# A nanobody against bacterial dihydroneopterin aldolase

Target, dihydroneopterin aldolase: MIEFDINGIKLYGFHGLYERERELGQFFKIDISYIMKKGKPYPDYTEVIKTATDVFLEHKYHYLEDVADALCDKILSLFHVESVKIRVTKLHPPLNIDVENVSCTVEKRK

Starting nanobody, numbered sequentially along the chain: QVQLVESGGGLVQTGDSLRLSCAASGRTSSIAIMGWFRQAPGKERELVAAIPWVGDNTYYADFAKGRFTISRDNAKNMLYLRMSSLKPEDTAVYYCAASKTYGVVNIESFYDYWGQGTQVTVSS

Computed backbone of the complex, before any changes:
């Protein structure tokens, strides 16, 4: 069983429940992990990164869960993987409390 | 379409502070994100800090947190990097970069425009 990890994709995006998050944006991190399907061509990880970047930038989501969910679905649909796990992090969430970051992890299997 | 010119580099001693400036000219209204990169001899170019042209969020590499501050002055089309508590390992050529789009900020290929760089040398 082969796991491939793509860690620390840093992106600026316009996702969030608050209007100023969708208007002004913020920095995010994406971590991708997938299990390769034996007997199939291995995914080109540069194409996986491009796919994730395109999905991330295509829409403005209110919830991190929906960003991660959409990323998982798209990767499963385009690449020969058994499973994919996506962690999306707001690096500096606009909260009035001392929280370093918030993140959501979604894992999906074929 | 956009030209970037860095200034403010030089030779300093460990513990000193230094402010780098980057003047942007041309079609500056097309800028979405700006950043500072650095390249030490024999090393790959690495992101130091990034800032969107609109908004108040900033990103810093781990080595820069707490010591470096990125800022901008949109009226003057200026980007700044204030560096404090400088160490010999901060010795590098520092580059100003700008991107027309939003995307992956820590990959140099996402930036469309680059300055020529300014040398910072930190002696023991």
């Amino acid at each position: 069983m082969i796991e491939f990890d793509i860690n620390g994709i840093k992106l600026y995006g316009f996702h969030g429940l608050y209007e100023r998050e969708r208007e002004l944006g913020q920095f995010f991190k994406i971590d991708i992990s997938y299990i390769m399907k034996k007997g199939k061509p291995y995914p080109d990880y540069t194409e996986v990164i491009k796919t994730a970047t395109d999905v991330f930038l295509e829409h403005k989501y209110h919830y991190l869960e929906d960003v991660a969910d959409a990323l998982c679905d798209k990767i499963l649909s385009l690449f020969h993987v058994e499973s994919v796990k996506i962690r999306v992090t707001k690096l500096h969430p606009p909260l009035n409390i001392d929280v370093e970051n918030v993140s959501c992890t979604v894992e999906k299997r074929k | 379409q956009v030209q970037l010119v860095e200034s403010g580099g030089g030779l300093v001693q460990t513990g000193d502070s230094l402010r780098l400036s980057c003047a942007a000219s041309g079609r500056t209204s097309s800028i979405a994100i700006m950043g500072w990169f650095r390249q030490a001899p024999g090393k790959e170019r690495e992101l130091v800090a990034a800032i969107p042209w609109v908004g108040d969020n900033t990103y810093y590499a781990d080595f820069a947190k707490g010591r470096f501050t990125i800022s901008r002055d949109n009226a003057k089309n200026m980007l700044y990097l204030r560096m404090s508590s400088l160490k010999p390992e901060d010795t590098a050529v520092y580059y100003c970069a700008a991107s027309k789009t939003y995307g992956v900020v820590n990959i140099e290929s996402f930036y469309d425009y680059w300055g020529q760089g300014t040398q910072v040398t930190v002696s023991s």

All structures and outcomes here were computed, and none was measured.

## 1. I33V+V104G+V105I+N106F

Nanobody Ile33 lay against target Tyr12. In CDR3, Val104 contacted target Ile9, Leu11 and Thr53, while Val105 and Asn106 hydrogen-bonded to the backbone of target Lys10. The variant brought a large predicted loss and had no reliable placement. Removing both a hydrophobic side chain and a polar one may have loosened CDR3.

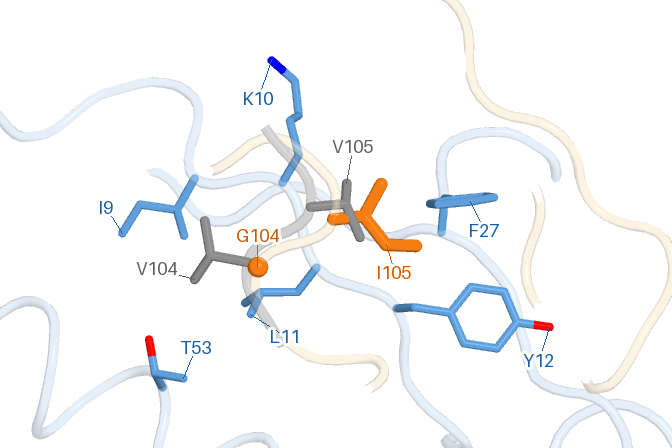
V104G and V105I, overlaid on the earlier pose near target Lys10 and Leu11, with old side chains gray, new ones orange and target residues blue. Dashes in these pictures mark polar contacts in a single prediction; the text follows the consensus of the predictions, so the two can differ.

## 2. Y59G+Y102E+G103V+F110Y

Nanobody Tyr59 contacted target Lys10, Phe27 and Leu91, and Tyr102 met target Tyr12 and Phe14. Gly103 made a backbone hydrogen bond with target Tyr12, and Phe110 grazed target Thr53. The calculation strongly disfavored the variant, leaving its position uncertain. Losing two aromatic rings could explain this, as could crowding at position 103.

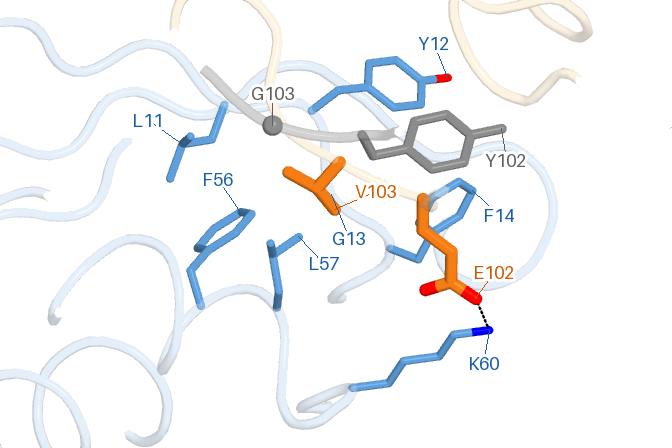
G103V and Y102E near target Leu11, Tyr12 and Phe14.

## 3. N57S+T58A+Y102R+V104G

In CDR2, Asn57 lay against target Gln26 and Phe27, hydrogen-bonding to the latter's backbone, and Thr58 brushed target Phe27 and His92. Tyr102 and Val104 supplied CDR3 packing. Computed binding went down sharply, and no dependable complex emerged. Both loops had probably given up useful contacts.

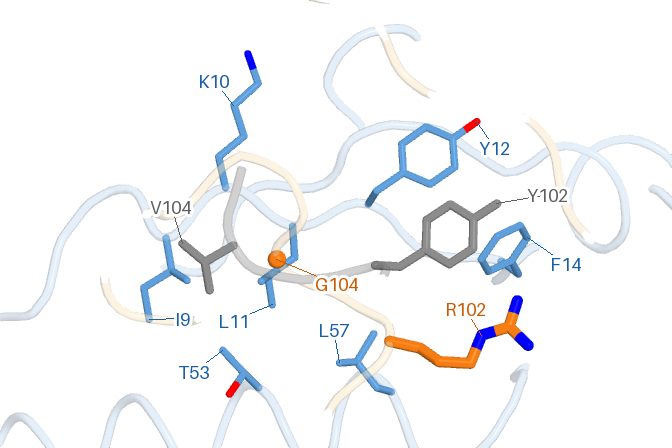
Y102R and V104G near target Leu11, Tyr12 and Phe14.

## 4. N57S+T58A+Y102R+V104A

The same four residues changed, but Val104, the partner of target Ile9, Leu11 and Thr53, now became alanine. The result was a predicted loss. Ser57, Ala58 and Ala104 made only glancing contacts, and Arg102 kept target Phe14 but lost Tyr12. The milder penalty than in variant 3 suggests that even a methyl group helps at position 104.

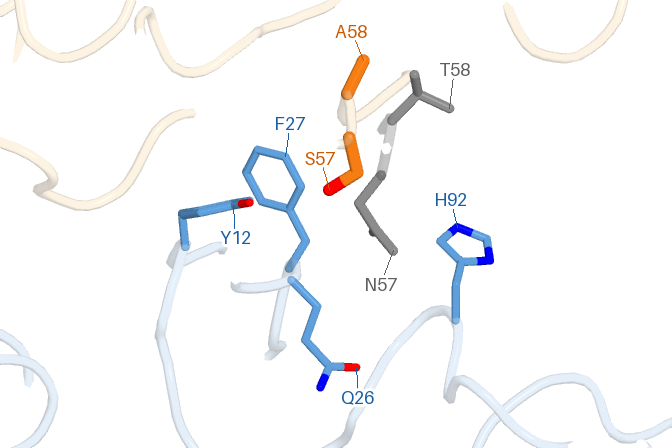
N57S and T58A near target Gln26, Phe27 and His92.

## 5. N57D

Nanobody Asn57, beside target Gln26 and Phe27, became its acidic counterpart. This was predicted to strengthen binding greatly, and the variant became the best design so far. Asp57 kept the earlier contacts and added packing and a hydrogen bond with target His92. A carboxylate is a good acceptor for a histidine NH, which plausibly explains the gain.

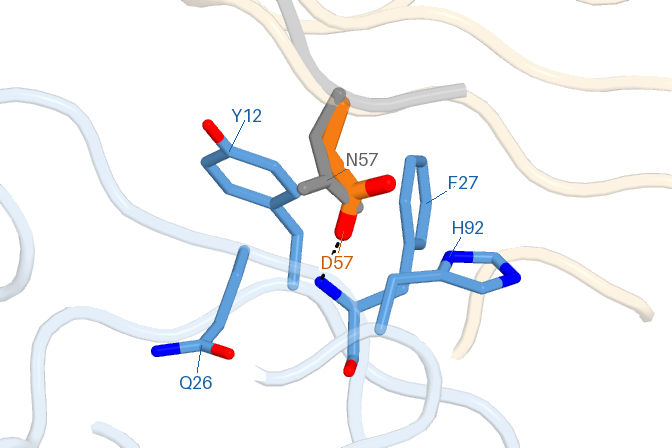
N57D beside target Gln26, Phe27 and His92.

## 6. P52W+V104L+V105D+N106Q

Nanobody Pro52 rested on target Tyr12 and Phe27, while Val104, Val105 and Asn106 followed the target strand around Lys10. The combination was computed to be very unfavorable, with no credible binding mode. Three larger side chains and a charge beside target Phe27 may have spoiled a close fit.

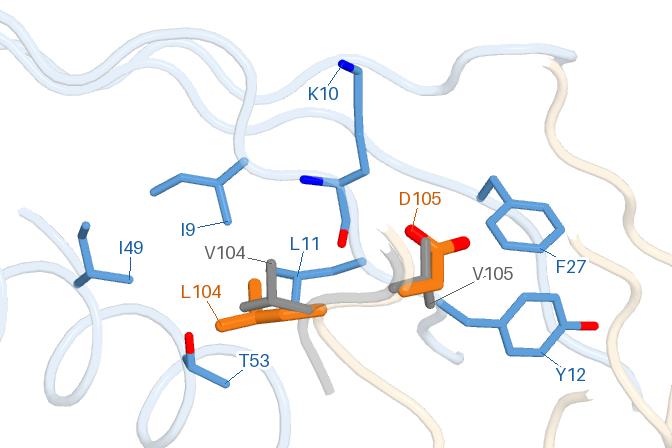
V104L and V105D, overlaid on the earlier pose near target Lys10, Leu11 and Phe27.

## 7. I33L+D56S

Ile33 in CDR1 touched target Tyr12, and Asp56 in CDR2 formed a salt bridge with target Arg20. The pair was predicted to weaken binding. Leu33 reached target Phe27 as well as Tyr12, but Ser56 had no lasting partner. The lost charge pair may have outweighed the extra packing.

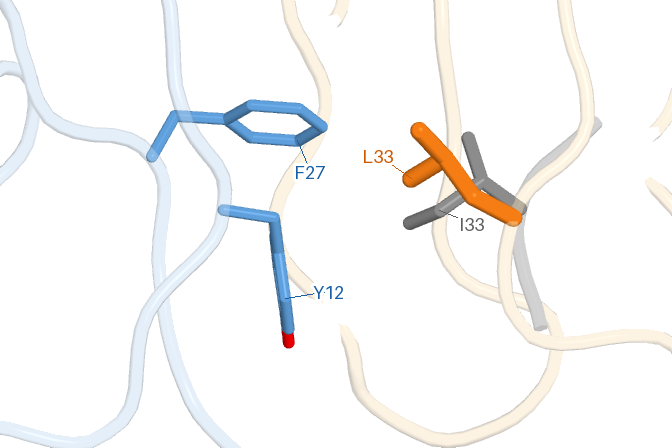
I33L beside target Tyr12 and Phe27.

## 8. D57G+G103W

Nanobody Asp57 hydrogen-bonded to target Phe27 and His92, while Gly103 lightly touched target Leu11, Tyr12, Thr53 and Leu57. A large predicted loss followed, and the placement became unreliable. Either removing the carboxylate or putting an indole ring into a narrow space could account for it.

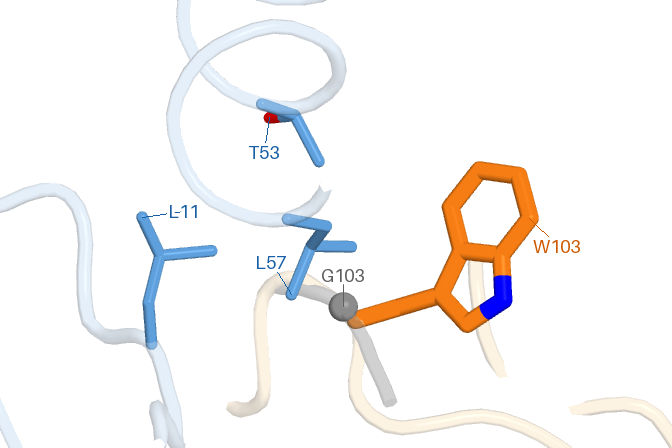
G103W near target Leu11, Thr53 and Leu57.

## 9. T101R+N106D

Nanobody Thr101 had no persistent target contact, and Asn106 hydrogen-bonded to the backbone of target Gly8 and Lys10. The calculation favored the variant, making it the best design so far. Asp106 traded those bonds for a salt bridge with Lys10, while Arg101 found no stable partner. Tyr102 gained contact with target Leu57, and Val104 lost target Thr53. The new charge pair may have helped, but neither mutation was tried alone.

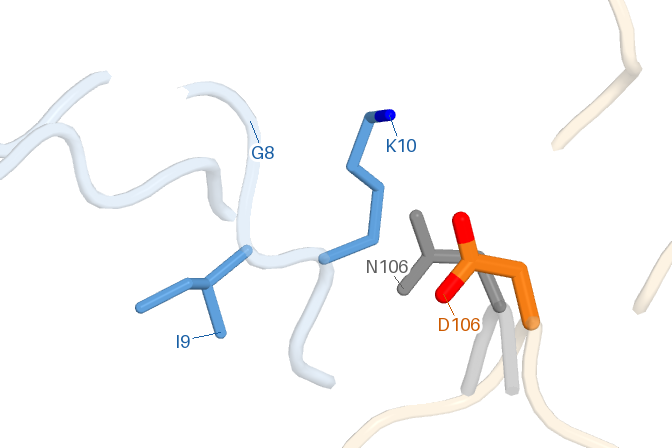
N106D beside target Gly8, Ile9 and Lys10.

## 10. P52V+G103L

Nanobody Pro52 sat against target Tyr12 and Phe27, and Gly103 lay near target Leu11 and Thr53. Computed binding fell steeply, with no trustworthy pose. Valine may have altered the shape of CDR2, and leucine probably lacked room at position 103.

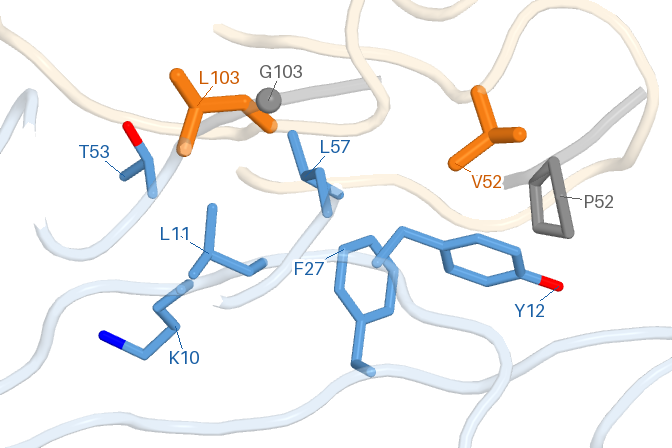
G103L and P52V near target Leu11, Tyr12 and Phe27.

## 11. D57S

Nanobody Asp57 hydrogen-bonded to the backbone of target Phe27 and to target His92. Serine was disfavored by the calculation. It still lay against target Gln26 and Phe27 but made neither hydrogen bond, probably because a short, neutral hydroxyl could not bridge the two partners.

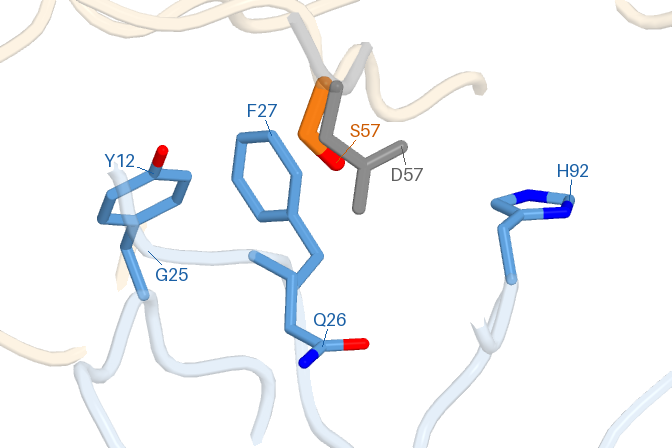
D57S beside target Gln26, Phe27 and His92.

## 12. V104Y+D106W

Nanobody Val104 contacted target Ile9 and Leu11, and Asp106 paired with target Lys10. The aromatic replacements were predicted to weaken binding severely, and the pose was unresolved. They removed the carboxylate and probably added more bulk than this strand edge could accept.

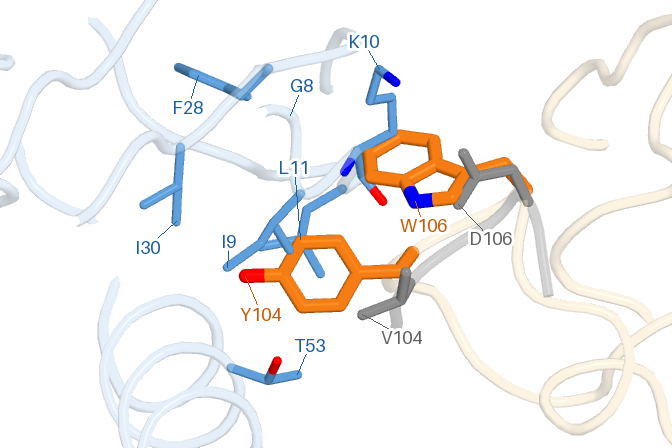
V104Y and D106W, overlaid on the earlier pose near target Ile9, Lys10 and Leu11.

## 13. G55S+S99K+V105I+D106N

Nanobody Gly55 grazed target Tyr12 and Leu24, and Ser99 had no regular partner. Val105 contacted target Lys10 and Phe27, and Asp106 paired with Lys10. The variant gave a predicted gain and became the best design so far.

Ser55 hydrogen-bonded to target Tyr12, Ile105 added target Leu11, and Asn106 recovered its bonds to the target backbone. Lys99 made no lasting contact. Nanobody Val54 now met target Tyr12, Phe14 and Leu24, although Ile33 and Ala50 lost packing and Asp56 lost its salt bridge. A closer fit around Tyr12 and Leu11 may explain the gain, which cannot be assigned to one mutation.

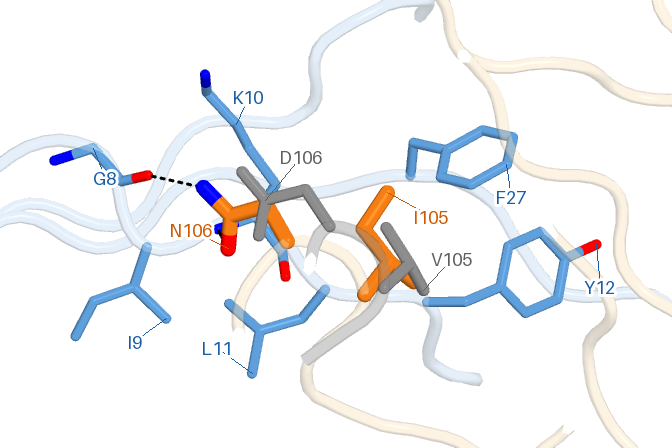
V105I and D106N near target Gly8, Lys10, Leu11 and Phe27.

## 14. Y102L+V104Y

Nanobody Tyr102 lay against target Tyr12 and Phe14, and Val104 against target Ile9, Leu11 and Thr53. The exchange was computed to be highly unfavorable and yielded no convincing complex. It probably removed a ring from a site that suited one and added a ring where space was limited.

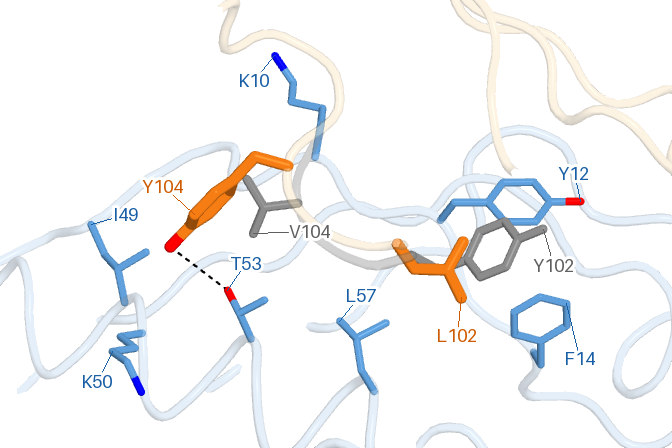
V104Y and Y102L near target Tyr12, Phe14 and Thr53.

## 15. P52Y+V104A

Nanobody Pro52 contacted target Tyr12 and Phe27, while Val104 covered target Ile9 and Leu11. Computed binding dropped markedly, and the nanobody's position was uncertain. Tyrosine may have crowded the target's rings, while alanine offered less hydrophobic surface.

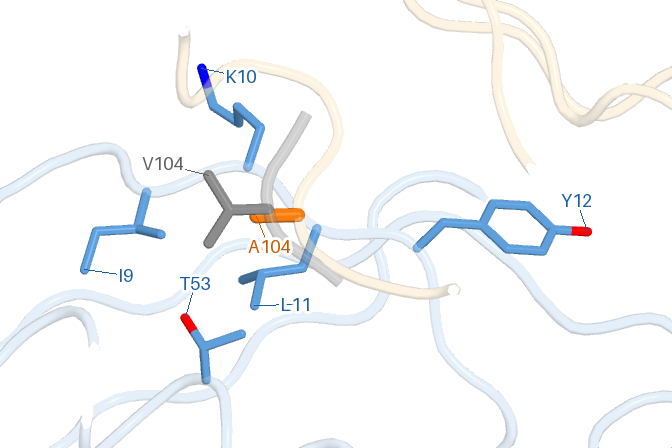
V104A, overlaid on the earlier pose near target Ile9, Leu11 and Thr53.

## 16. G103M+F110I

Nanobody Gly103 made its backbone bond with target Tyr12, and Phe110 now leaned on the target helix at Ile49, Lys50 and Thr53. The calculation heavily disfavored the pair and could not place the nanobody reliably. Methionine may have obstructed the backbone approach, and isoleucine may have covered less of the helix.

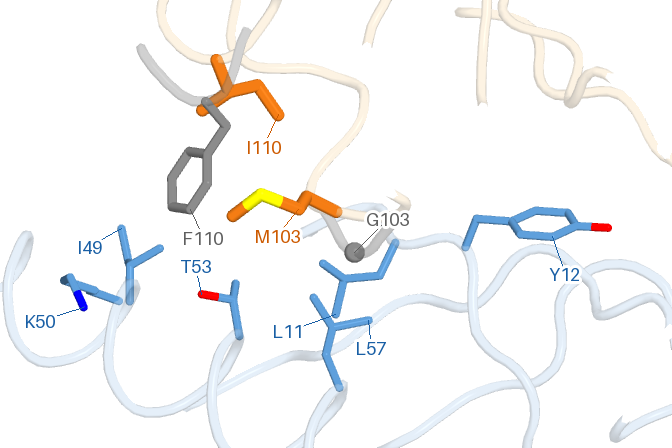
G103M and F110I near target Tyr12, Ile49, Lys50 and Thr53.

## 17. I105K

Nanobody Ile105 made a backbone bond with target Lys10 and contacted its side chain, along with target Leu11 and Phe27. This single mutation caused a large predicted loss, leaving no well-defined pose. A positive charge probably suited neither the hydrophobic neighbors nor the adjacent lysine.

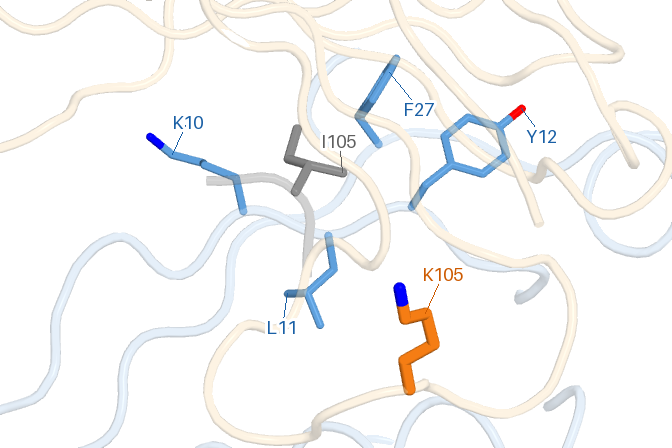
I105K, overlaid on the earlier pose near target Lys10, Leu11 and Phe27.

## 18. Y59I+G103S

Nanobody Tyr59 hydrogen-bonded to target Lys10, and Gly103 to the backbone of target Tyr12. The variant was predicted to weaken binding greatly. Ile59 still touched target Lys10, Phe27 and Leu91, but both hydrogen bonds disappeared, as did the packing of nanobody Val54. These losses apparently outweighed the contacts that Ile33 and Asp57 regained.

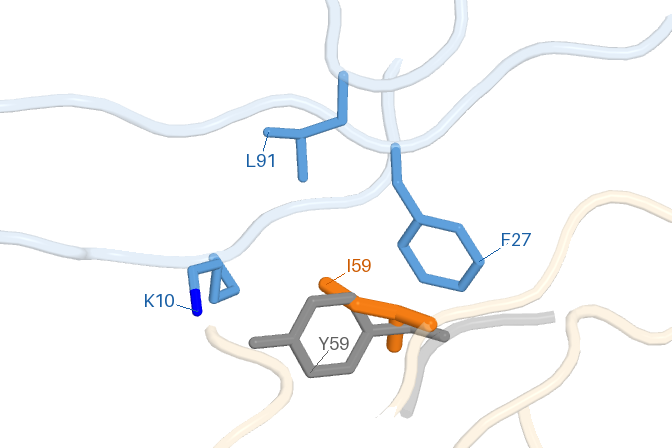
Y59I beside target Lys10, Phe27 and Leu91.

## 19. P52L+V54Y+Y59H+V104L

Nanobody Pro52 and Val54 flanked target Tyr12, Tyr59 met target Lys10 and Phe27, and Val104 contacted target Ile9 and Leu11. Computed binding went down steeply, with no dependable placement. Enlarging three closely packed residues while shortening Tyr59 probably disturbed both loops.

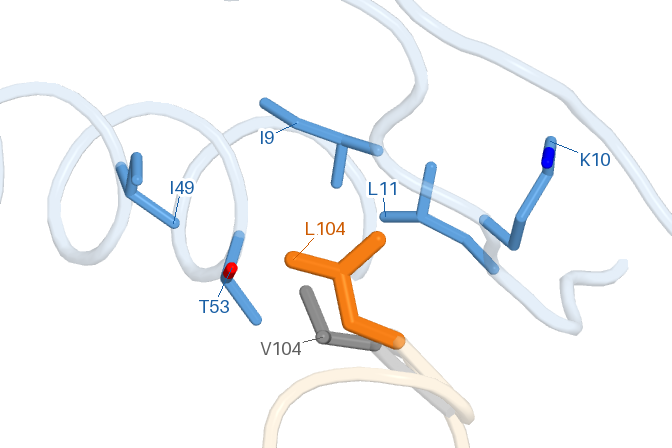
V104L, overlaid on the earlier pose near target Ile9, Leu11 and Thr53.

## What the target wants from a binder

Variant 13 was the best overall, with a large predicted gain over the start and a confidently modelled interface. It carried G55S+N57D+S99K+T101R+V105I.

Final nanobody: QVQLVESGGGLVQTGDSLRLSCAASGRTSSIAIMGWFRQAPGKERELVAAIPWVSDDTYYADFAKGRFTISRDNAKNMLYLRMSSLKPEDTAVYYCAAKKRYGVINIESFYDYWGQGTQVTVSS

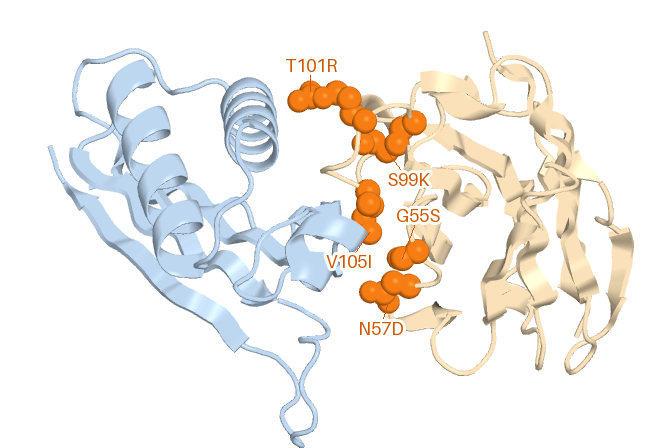
The whole final complex, with the target pale blue, the nanobody pale orange and side chains that differ from the start as orange spheres.

The predictions favor a CDR3 that hydrogen-bonds along the target backbone from Gly8 to Tyr12. This calls for glycine at nanobody position 103, compact hydrophobic residues at 104 and 105, and asparagine or aspartate at 106. Tyr102 covers target Tyr12 and Phe14, while Ile107 and Phe110 rest on the helix around target Ile49. In the final model, Arg101 also formed a salt bridge with target Asp54.

In CDR2, the calculation favors Pro52, Val54 and Ser55 around target Tyr12, and Tyr59 against target Lys10 and Phe27. Aspartate at 57 outperformed asparagine and serine in single mutations, although the final model retained only its packing against Phe27.

The predictions argue against lysine at 105, replacing Gly103 or Pro52, resizing Val104, and removing the rings at 59 and 102. Only the first was tested alone, so the other warnings are inferences from combined mutations.